# Side-chain recognition between a minibinder and a cyclophilin-like domain

The target is a cyclophilin-like domain-containing protein from Bacteroidota.

Target sequence: MSQDPQKATEVILKVGEKKFKAKFNNSTTAKDVLSKLPYTVNLDQYEFDYCGIIPAPLAFDEADKHNGWTNGDICLADNYFTILYAGEEQSASHTGLIKIGEVEDKNQLSEIKNLGSNIRLTVSSSI

Starting binder: MSEEEKKLLKALKSYADYAFFYIERKGGDMSKVSEEDYDSLVNAKSPEEMFERLLKIYKKVGFSEEEARYVFEQIVEAAEEALKSQ

Structure prediction before any mutation:
């Protein structure tokens, strides 16, 4: 993951009328999603995340795959887009994740968890 | 079956793995799932037959018809979006 904040791109996560700020990194996958804004994906709710099938393959670099997450991470996992709002302390055994961004304000993760059982997420530019 | 339905059916089958991912992520009993279940989905001869087979698998693992319909709808939506991008 990039350590340079100037390479992060701010985006808006939209779910119905609710909006949350996020930052996308400079990974191959993040750049691919950014090239397709507004990007829409349906996400199922699970214990630790909202996760849903991507409708078309996203570009990725195998070298970007890692294990585990920090709560707030936005990742590509295989063919699934995921927003991970919980479970970081149990996450080390989960493999093959590519971090593409993170929710900017971690105090919003409880609100994100309560968005609903199944959500339609649109990722849009911050402007 | 029309050429358009044949293209849709092929696309639906490419998302069949999601049906089993959903069972596992929701804590379903994967010991009741076999290679034959996967084969039954990808060998369906129409979208309607694919849904009927999905429903049979889902009831076997204890899921409702509503869940099976939800999952199939997600597969349909993903397949339709993939065809638009071609």
């Amino acid at each position: 993951m990039s350590q340079d904040p100037q390479k992060a791109t701010e985006v808006i996560l939209k779910v119905g009328e609710k909006k949350f700020k996020a930052k996308f990194n400079n990974s191959t996958t993040a750049k691919d999603v950014l090239s397709k804004l507004p990007y829409t994906v349906n996400l199922d709710q699970y214990e630790f995340d909202y996760c849903g099938i991507i409708p078309a393959p996203l570009a990725f670099d195998e070298a970007d795959k890692h294990n585990g997450w920090t709560n707030g991470d936005i990742c590509l996992a295989d063919n699934y887009f995921t927003i991970l709002y919980a479970g970081e302390e149990q996450s080390a055994s989960h493999t093959g994740l590519i971090k593409i961004g993170e929710v900017e304000d971690k105090n919003q993760l409880s609100e994100i968890k309560n968005l609903g059982s199944n959500i339609r997420l649109t990722v849009s530019s911050s402007i | 079956m029309s050429e358009e339905e044949k293209k849709l059916l092929k696309a639906l089958k490419s998302y069949a793995d999601y049906a089993f991912f959903y069972i596992e992520r929701k804590g379903g009993d994967m010991s009741k799932v076999s290679e034959e279940d996967y084969d039954s989905l990808v060998n369906a001869k129409s979208p309607e037959e694919m849904f009927e087979r999905l429903l049979k698998i889902y009831k076997k693992v204890g899921f409702s018809e509503e869940e099976a319909r939800y999952v199939f709808e997600q597969i349909v939506e993903a397949a339709e979006e993939a065809l638009k991008s071609q």

All structures and changes in binding described here are computed predictions, not laboratory measurements.

## 1. Y22->R

Binder Y22, in helix 1, lies against target D44. With arginine there, the design scores far below the start, which remains the running best. R22 forms a salt bridge with D44, and binder A78 gains contact with target I53, so the contacts do not explain the drop.

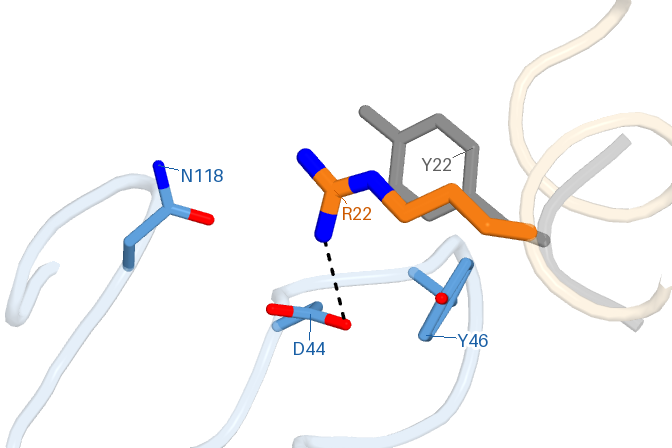
Y22->R beside target D44, Y46 and N118, with the old side chain gray, the new one orange and target residues blue. Dashes in these pictures mark polar contacts in a single prediction; the discussion ignores those that don't recur across predictions.

## 2. Y15->R

In helix 1, binder Y15 rests on target I53 and hydrogen-bonds to the backbone of target P55. The swap is predicted to destabilize the complex greatly. R15 still reaches I53 but loses the hydrogen bond, and a flexible, charged chain probably suits this nonpolar patch less than a ring does.

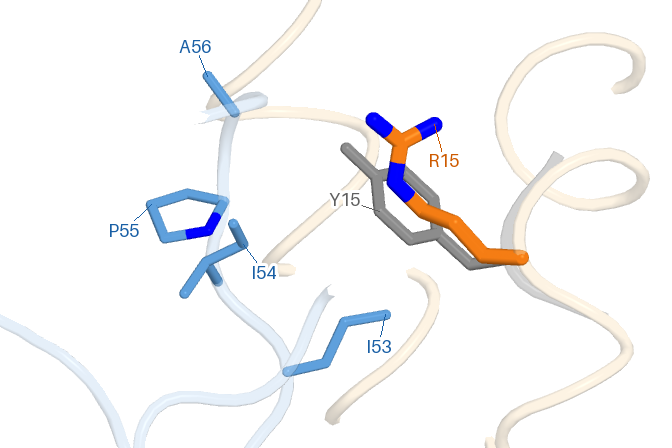
Y15->R beside target I53, I54, P55 and A56.

## 3. S14->L/Y18->I/Y22->R

Along binder helix 1, S14 has no lasting target contact, Y18 hydrogen-bonds to target D44 and covers target I53 and Y80, and Y22 touches D44. This design is a much poorer predicted binder. It has no reliable placement on the target; losing both rings may be responsible, but the swaps cannot be separated.

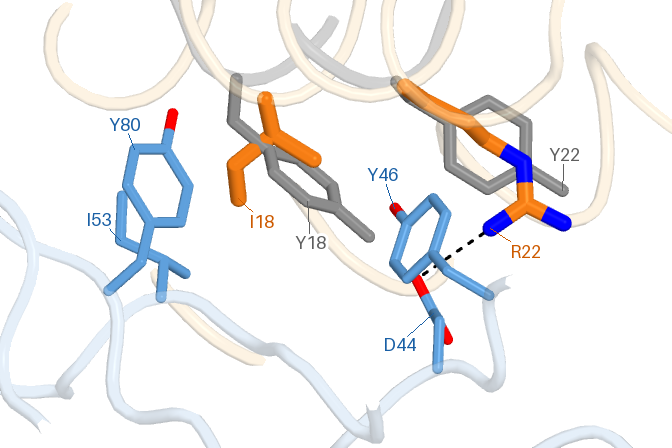
Y18->I and Y22->R with target D44, Y46, I53 and Y80.

## 4. R25->K/A78->S/E81->L

Binder R25, in helix 1, lies on target Y46 and forms a salt bridge with target D49. In helix 4, A78 grazes target I53 and P55, and E81 rests on P55. Together the swaps score far below the running best. The modelled arrangement is too uncertain to show which is at fault.

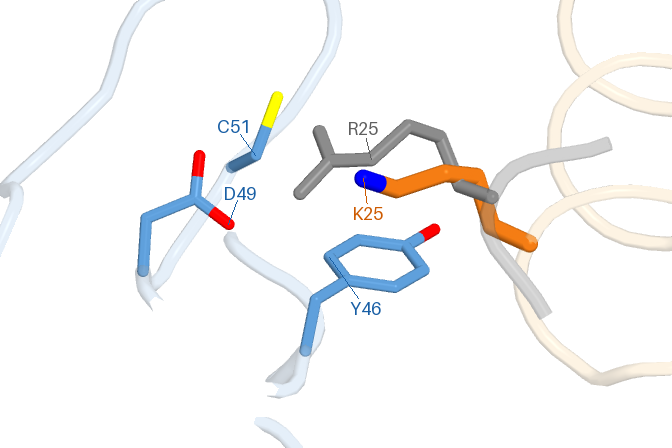
R25->K near target Y46, D49 and C51.

## 5. Y22->R/V33->I/A82->W

Binder Y22 touches target D44, V33 sits in a binder loop without steady target contact, and A82 in helix 4 brushes target P55. The combination is predicted to destabilize the complex sharply.

R22 pairs with D44, while W82 makes a backbone-to-backbone hydrogen bond with P55 and covers target A56 and P57. Binder Q74 gains packing against target N42, but binder Y70 loses its hydrogen bond to target N118. Since Y22->R alone is costly in design 1, the tryptophan's effect is unclear.

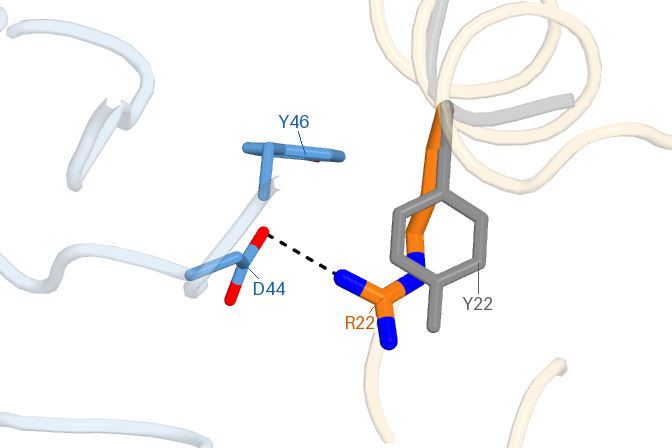
Y22->R beside target D44 and Y46.

## 6. F21->R

Binder F21, in helix 1, sits against target C51 and Y80. Arginine makes a poorer predicted binder. It keeps Y80 but loses C51, although binder Y18 gains packing against target D44. The phenyl ring probably covers this largely nonpolar surface better.

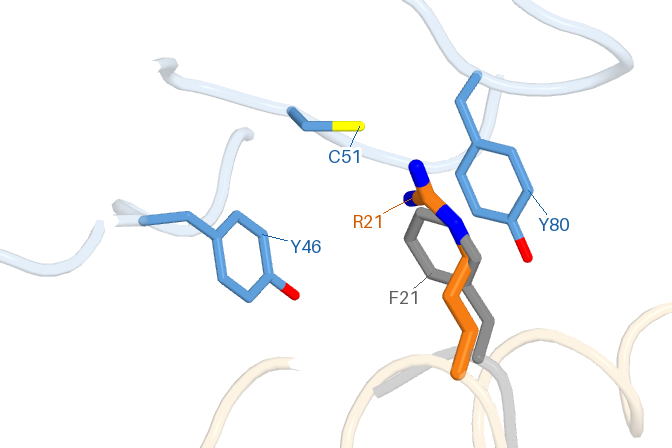
F21->R with target Y46, C51 and Y80.

## 7. Y15->F

Binder Y15 contacts target I53 and hydrogen-bonds to the target backbone at P55. Phenylalanine scores above the start, and this design becomes the running best. F15 gives up the hydrogen bond and lies against both I53 and P55, suggesting that nonpolar coverage matters more here than the hydroxyl.

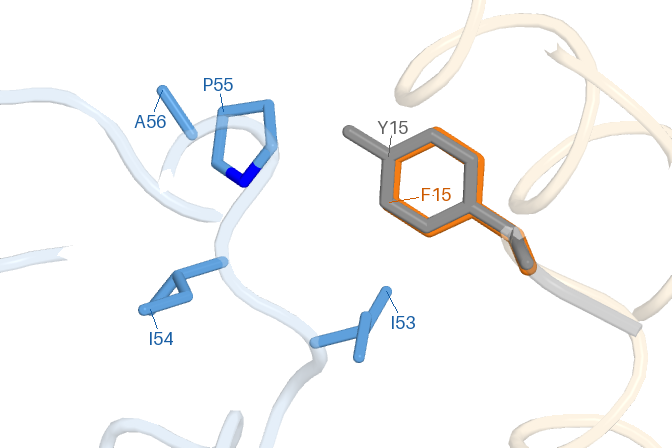
Y15->F beside target I53, I54, P55 and A56.

## 8. A82->I

Near the end of helix 4, binder A82 only skims target P55. The swap gives a far poorer predicted binder than the running best. No dependable arrangement emerges, so contacts offer no explanation. Isoleucine branches close to the backbone and may fit this helical site badly.

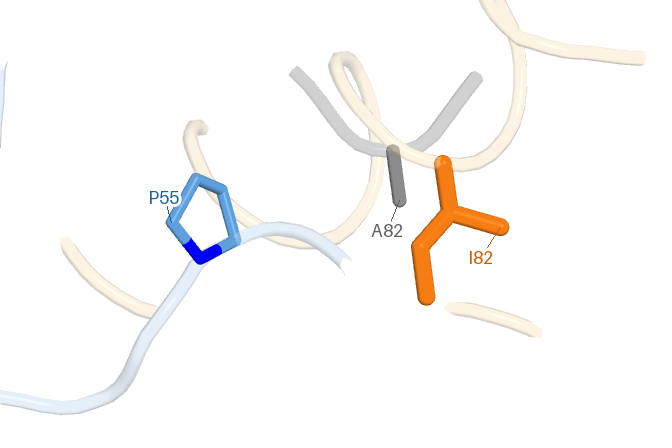
A82->I next to target P55.

## 9. E81->Q

Binder E81 leans on target P55 from helix 4. Predicted binding is essentially unchanged, and the swap is not kept. Q81 makes the same contact, so the charge appears dispensable.

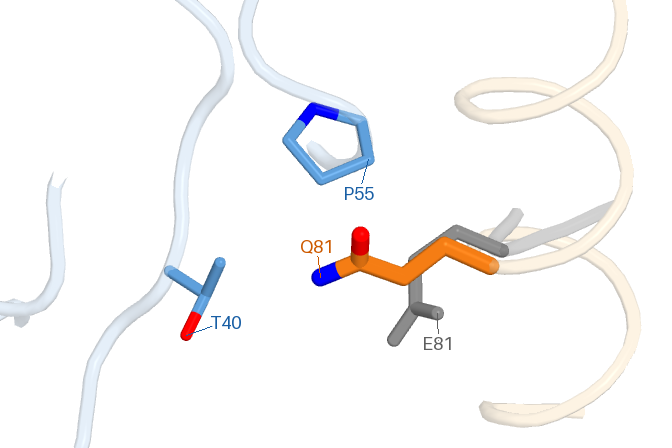
E81->Q with target T40 and P55.

## 10. Y70->H/E77->D/E81->Q

In helix 4, binder Y70 lies against and hydrogen-bonds to target D44 and N118. Binder E77 hydrogen-bonds to target N42 and forms a salt bridge with target R120, while binder E81 touches target P55. The swaps are predicted to stabilize the complex, and all three join F15 in the running best.

H70 retains the tyrosine's contacts except the hydrogen bond to N118, and D77 and Q81 keep their predecessors' partners. Target Y46 gains a hydrogen bond from binder Y18 and packing from binder Y22, while binder Q74 loses its hydrogen bond to N42. Shorter side chains at 70 and 77 may let helix 1 settle against Y46, but no single swap can be credited.

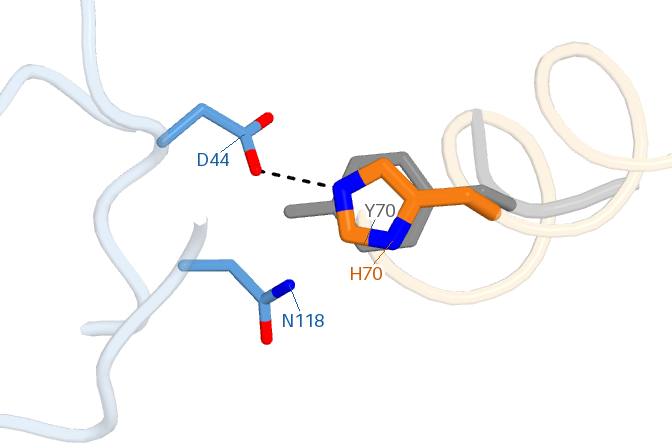
Y70->H beside target D44 and N118.

## 11. R25->P

Binder R25 rests on target Y46 and pairs with target D49. Proline scores far below the running best. The binder's placement becomes uncertain, plausibly because proline cannot form the salt bridge and tends to disrupt helices.

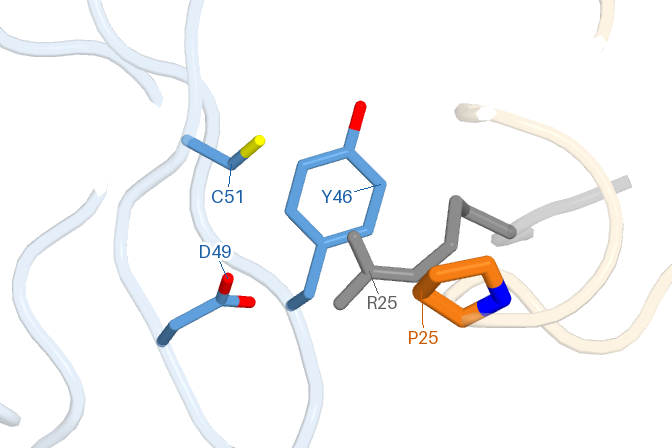
R25->P near target Y46, D49 and C51.

## 12. A78->L

In the running best, binder A78 sits against target I53. Leucine is predicted to destabilize the complex severely. L78 touches both I53 and target P55, so the drop comes despite added contact. Its bulk may keep helix 4 from seating closely.

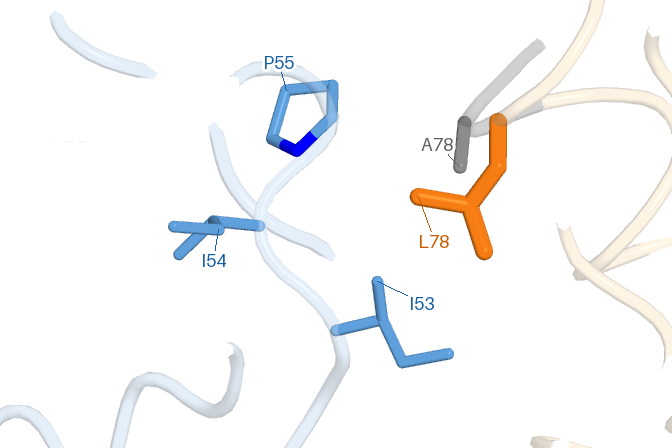
A78->L with target I53, I54 and P55.

## 13. Y22->R

Binder Y22 now contacts target Y46 as well as D44. The design scores about level with the running best, and tyrosine stays.

R22 forms a salt bridge with D44 and both touches and hydrogen-bonds to Y46. Binder Q74 gains a hydrogen bond to target N118, while binder F21 leaves Y46 and binder K26 loses its bond to the backbone of target Q45. These changes may cancel. The contrast with design 1 suggests that the swap's cost depends on the surrounding binder sequence.

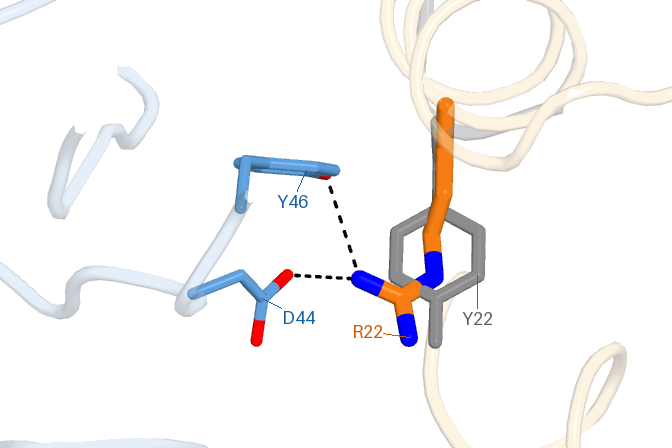
Y22->R with target D44 and Y46.

## 14. Y22->R/N43->E/A82->L

Binder Y22 lies on target D44 and Y46, binder N43 in helix 2 has no regular target partner, and binder A82 grazes target P55. Predicted binding hardly moves, and the running best stands.

R22 again pairs with D44 and hydrogen-bonds to Y46, with the same shifts at binder F21, K26 and Q74 as in design 13. E43 finds no steady partner, and L82 covers target P55 and A56. Leucine's tolerance in this setting hints that size alone does not explain design 8.

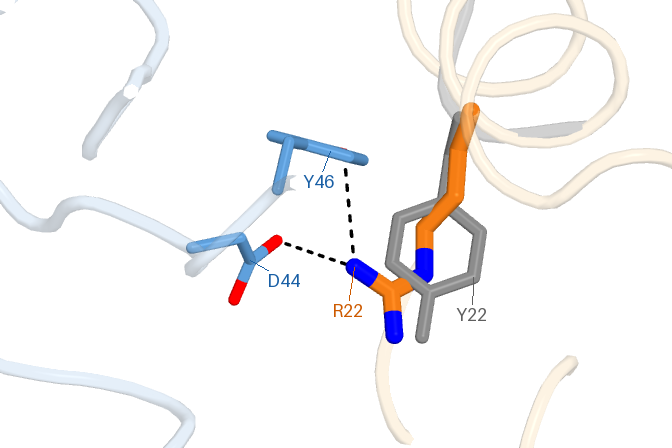
Y22->R next to target D44 and Y46.

## 15. D17->N/Y18->R/A78->Q

Binder D17, in helix 1, brushes target Y80. Binder Y18 hydrogen-bonds to target D44 and Y46 and covers target I53 and Y80, while binder A78 also meets I53. The result is a much poorer predicted binder. Its position is unresolved, though replacing a central ring and crowding position 78 are both plausible causes.

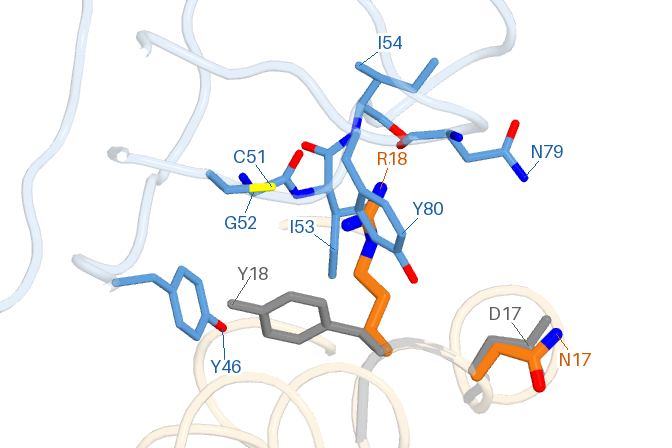
Y18->R and D17->N laid onto the earlier design's pose, with target residues including Y46, C51, I53 and Y80.

## 16. S14->L/R69->Q/K84->A

Binder S14 in helix 1, and R69 and K84 in helix 4, make no persistent contact with the target. The design scores about the same as the running best and is not carried forward. The new side chains do not engage the target either, which probably accounts for the result.

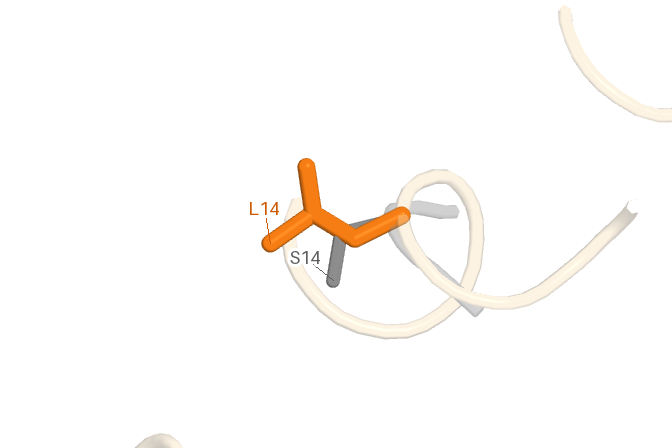
S14->L, with no target residue close enough to be drawn.

## 17. R25->W/K26->F/Q74->Y

Binder R25 and K26 both touch target Y46, with R25 pairing with target D49 and K26 hydrogen-bonding to the backbone of target Q45. In helix 4, binder Q74 only skims target N42, D44 and I53. These swaps are predicted to destabilize the complex greatly. No trustworthy placement results; lost polar bonds and added aromatic bulk could both contribute.

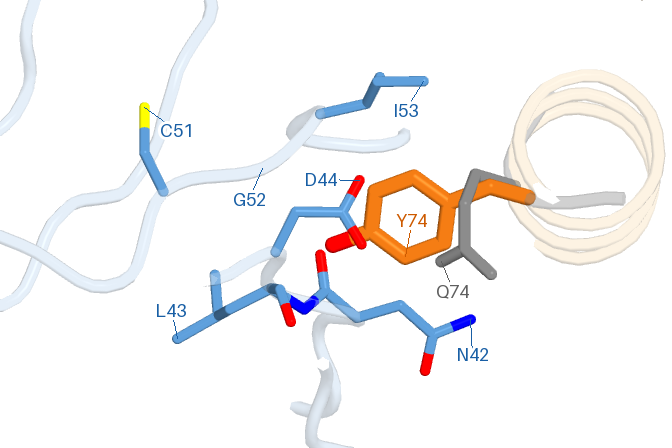
Q74->Y laid onto the earlier design's pose, with target residues including N42, D44 and I53.

## What the target wants from a binder

The overall best is design 10, which carries Y15->F/Y70->H/E77->D/E81->Q. It scores far above the start, and its interface is predicted with confidence.

Final binder: MSEEEKKLLKALKSFADYAFFYIERKGGDMSKVSEEDYDSLVNAKSPEEMFERLLKIYKKVGFSEEEARHVFEQIVDAAEQALKSQ

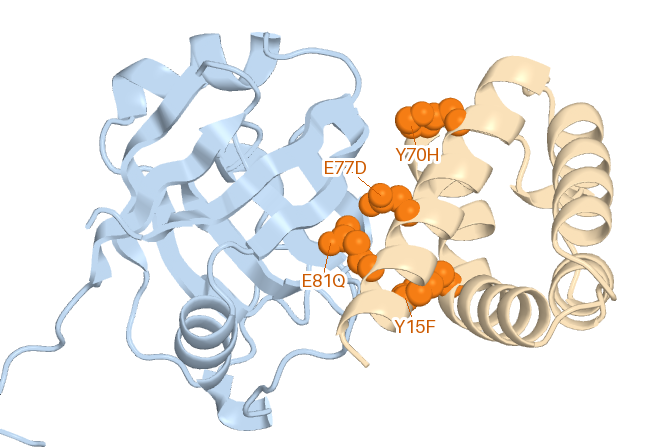
The final complex, with the target pale blue, the binder pale orange and side chains that differ from the start as orange spheres.

The predictions favor an aromatic face on binder helix 1: F15 over target I53 and P55, F21 over target Y46, C51 and Y80, and Y18 combining packing with hydrogen bonds to target D44 and Y46. Tyrosine is the safer choice at binder position 22, where arginine at best breaks even. Long, basic side chains complete this face, with R25 reaching target D49 and K26 the backbone of target Q45.

On helix 4, the predictions favor compact polar residues, tested only as a group: H70 at target D44 and N118, and D77 at target N42 and R120. Alanine suits binder position 78, against target I53, and either glutamate or glutamine serves at 81, against target P55.

They disfavor arginine at binder positions 15 and 21, proline at 25, leucine at 78 and isoleucine at 82, as well as both combinations that replace Y18. An extra contact or salt bridge does not by itself make a better predicted binder.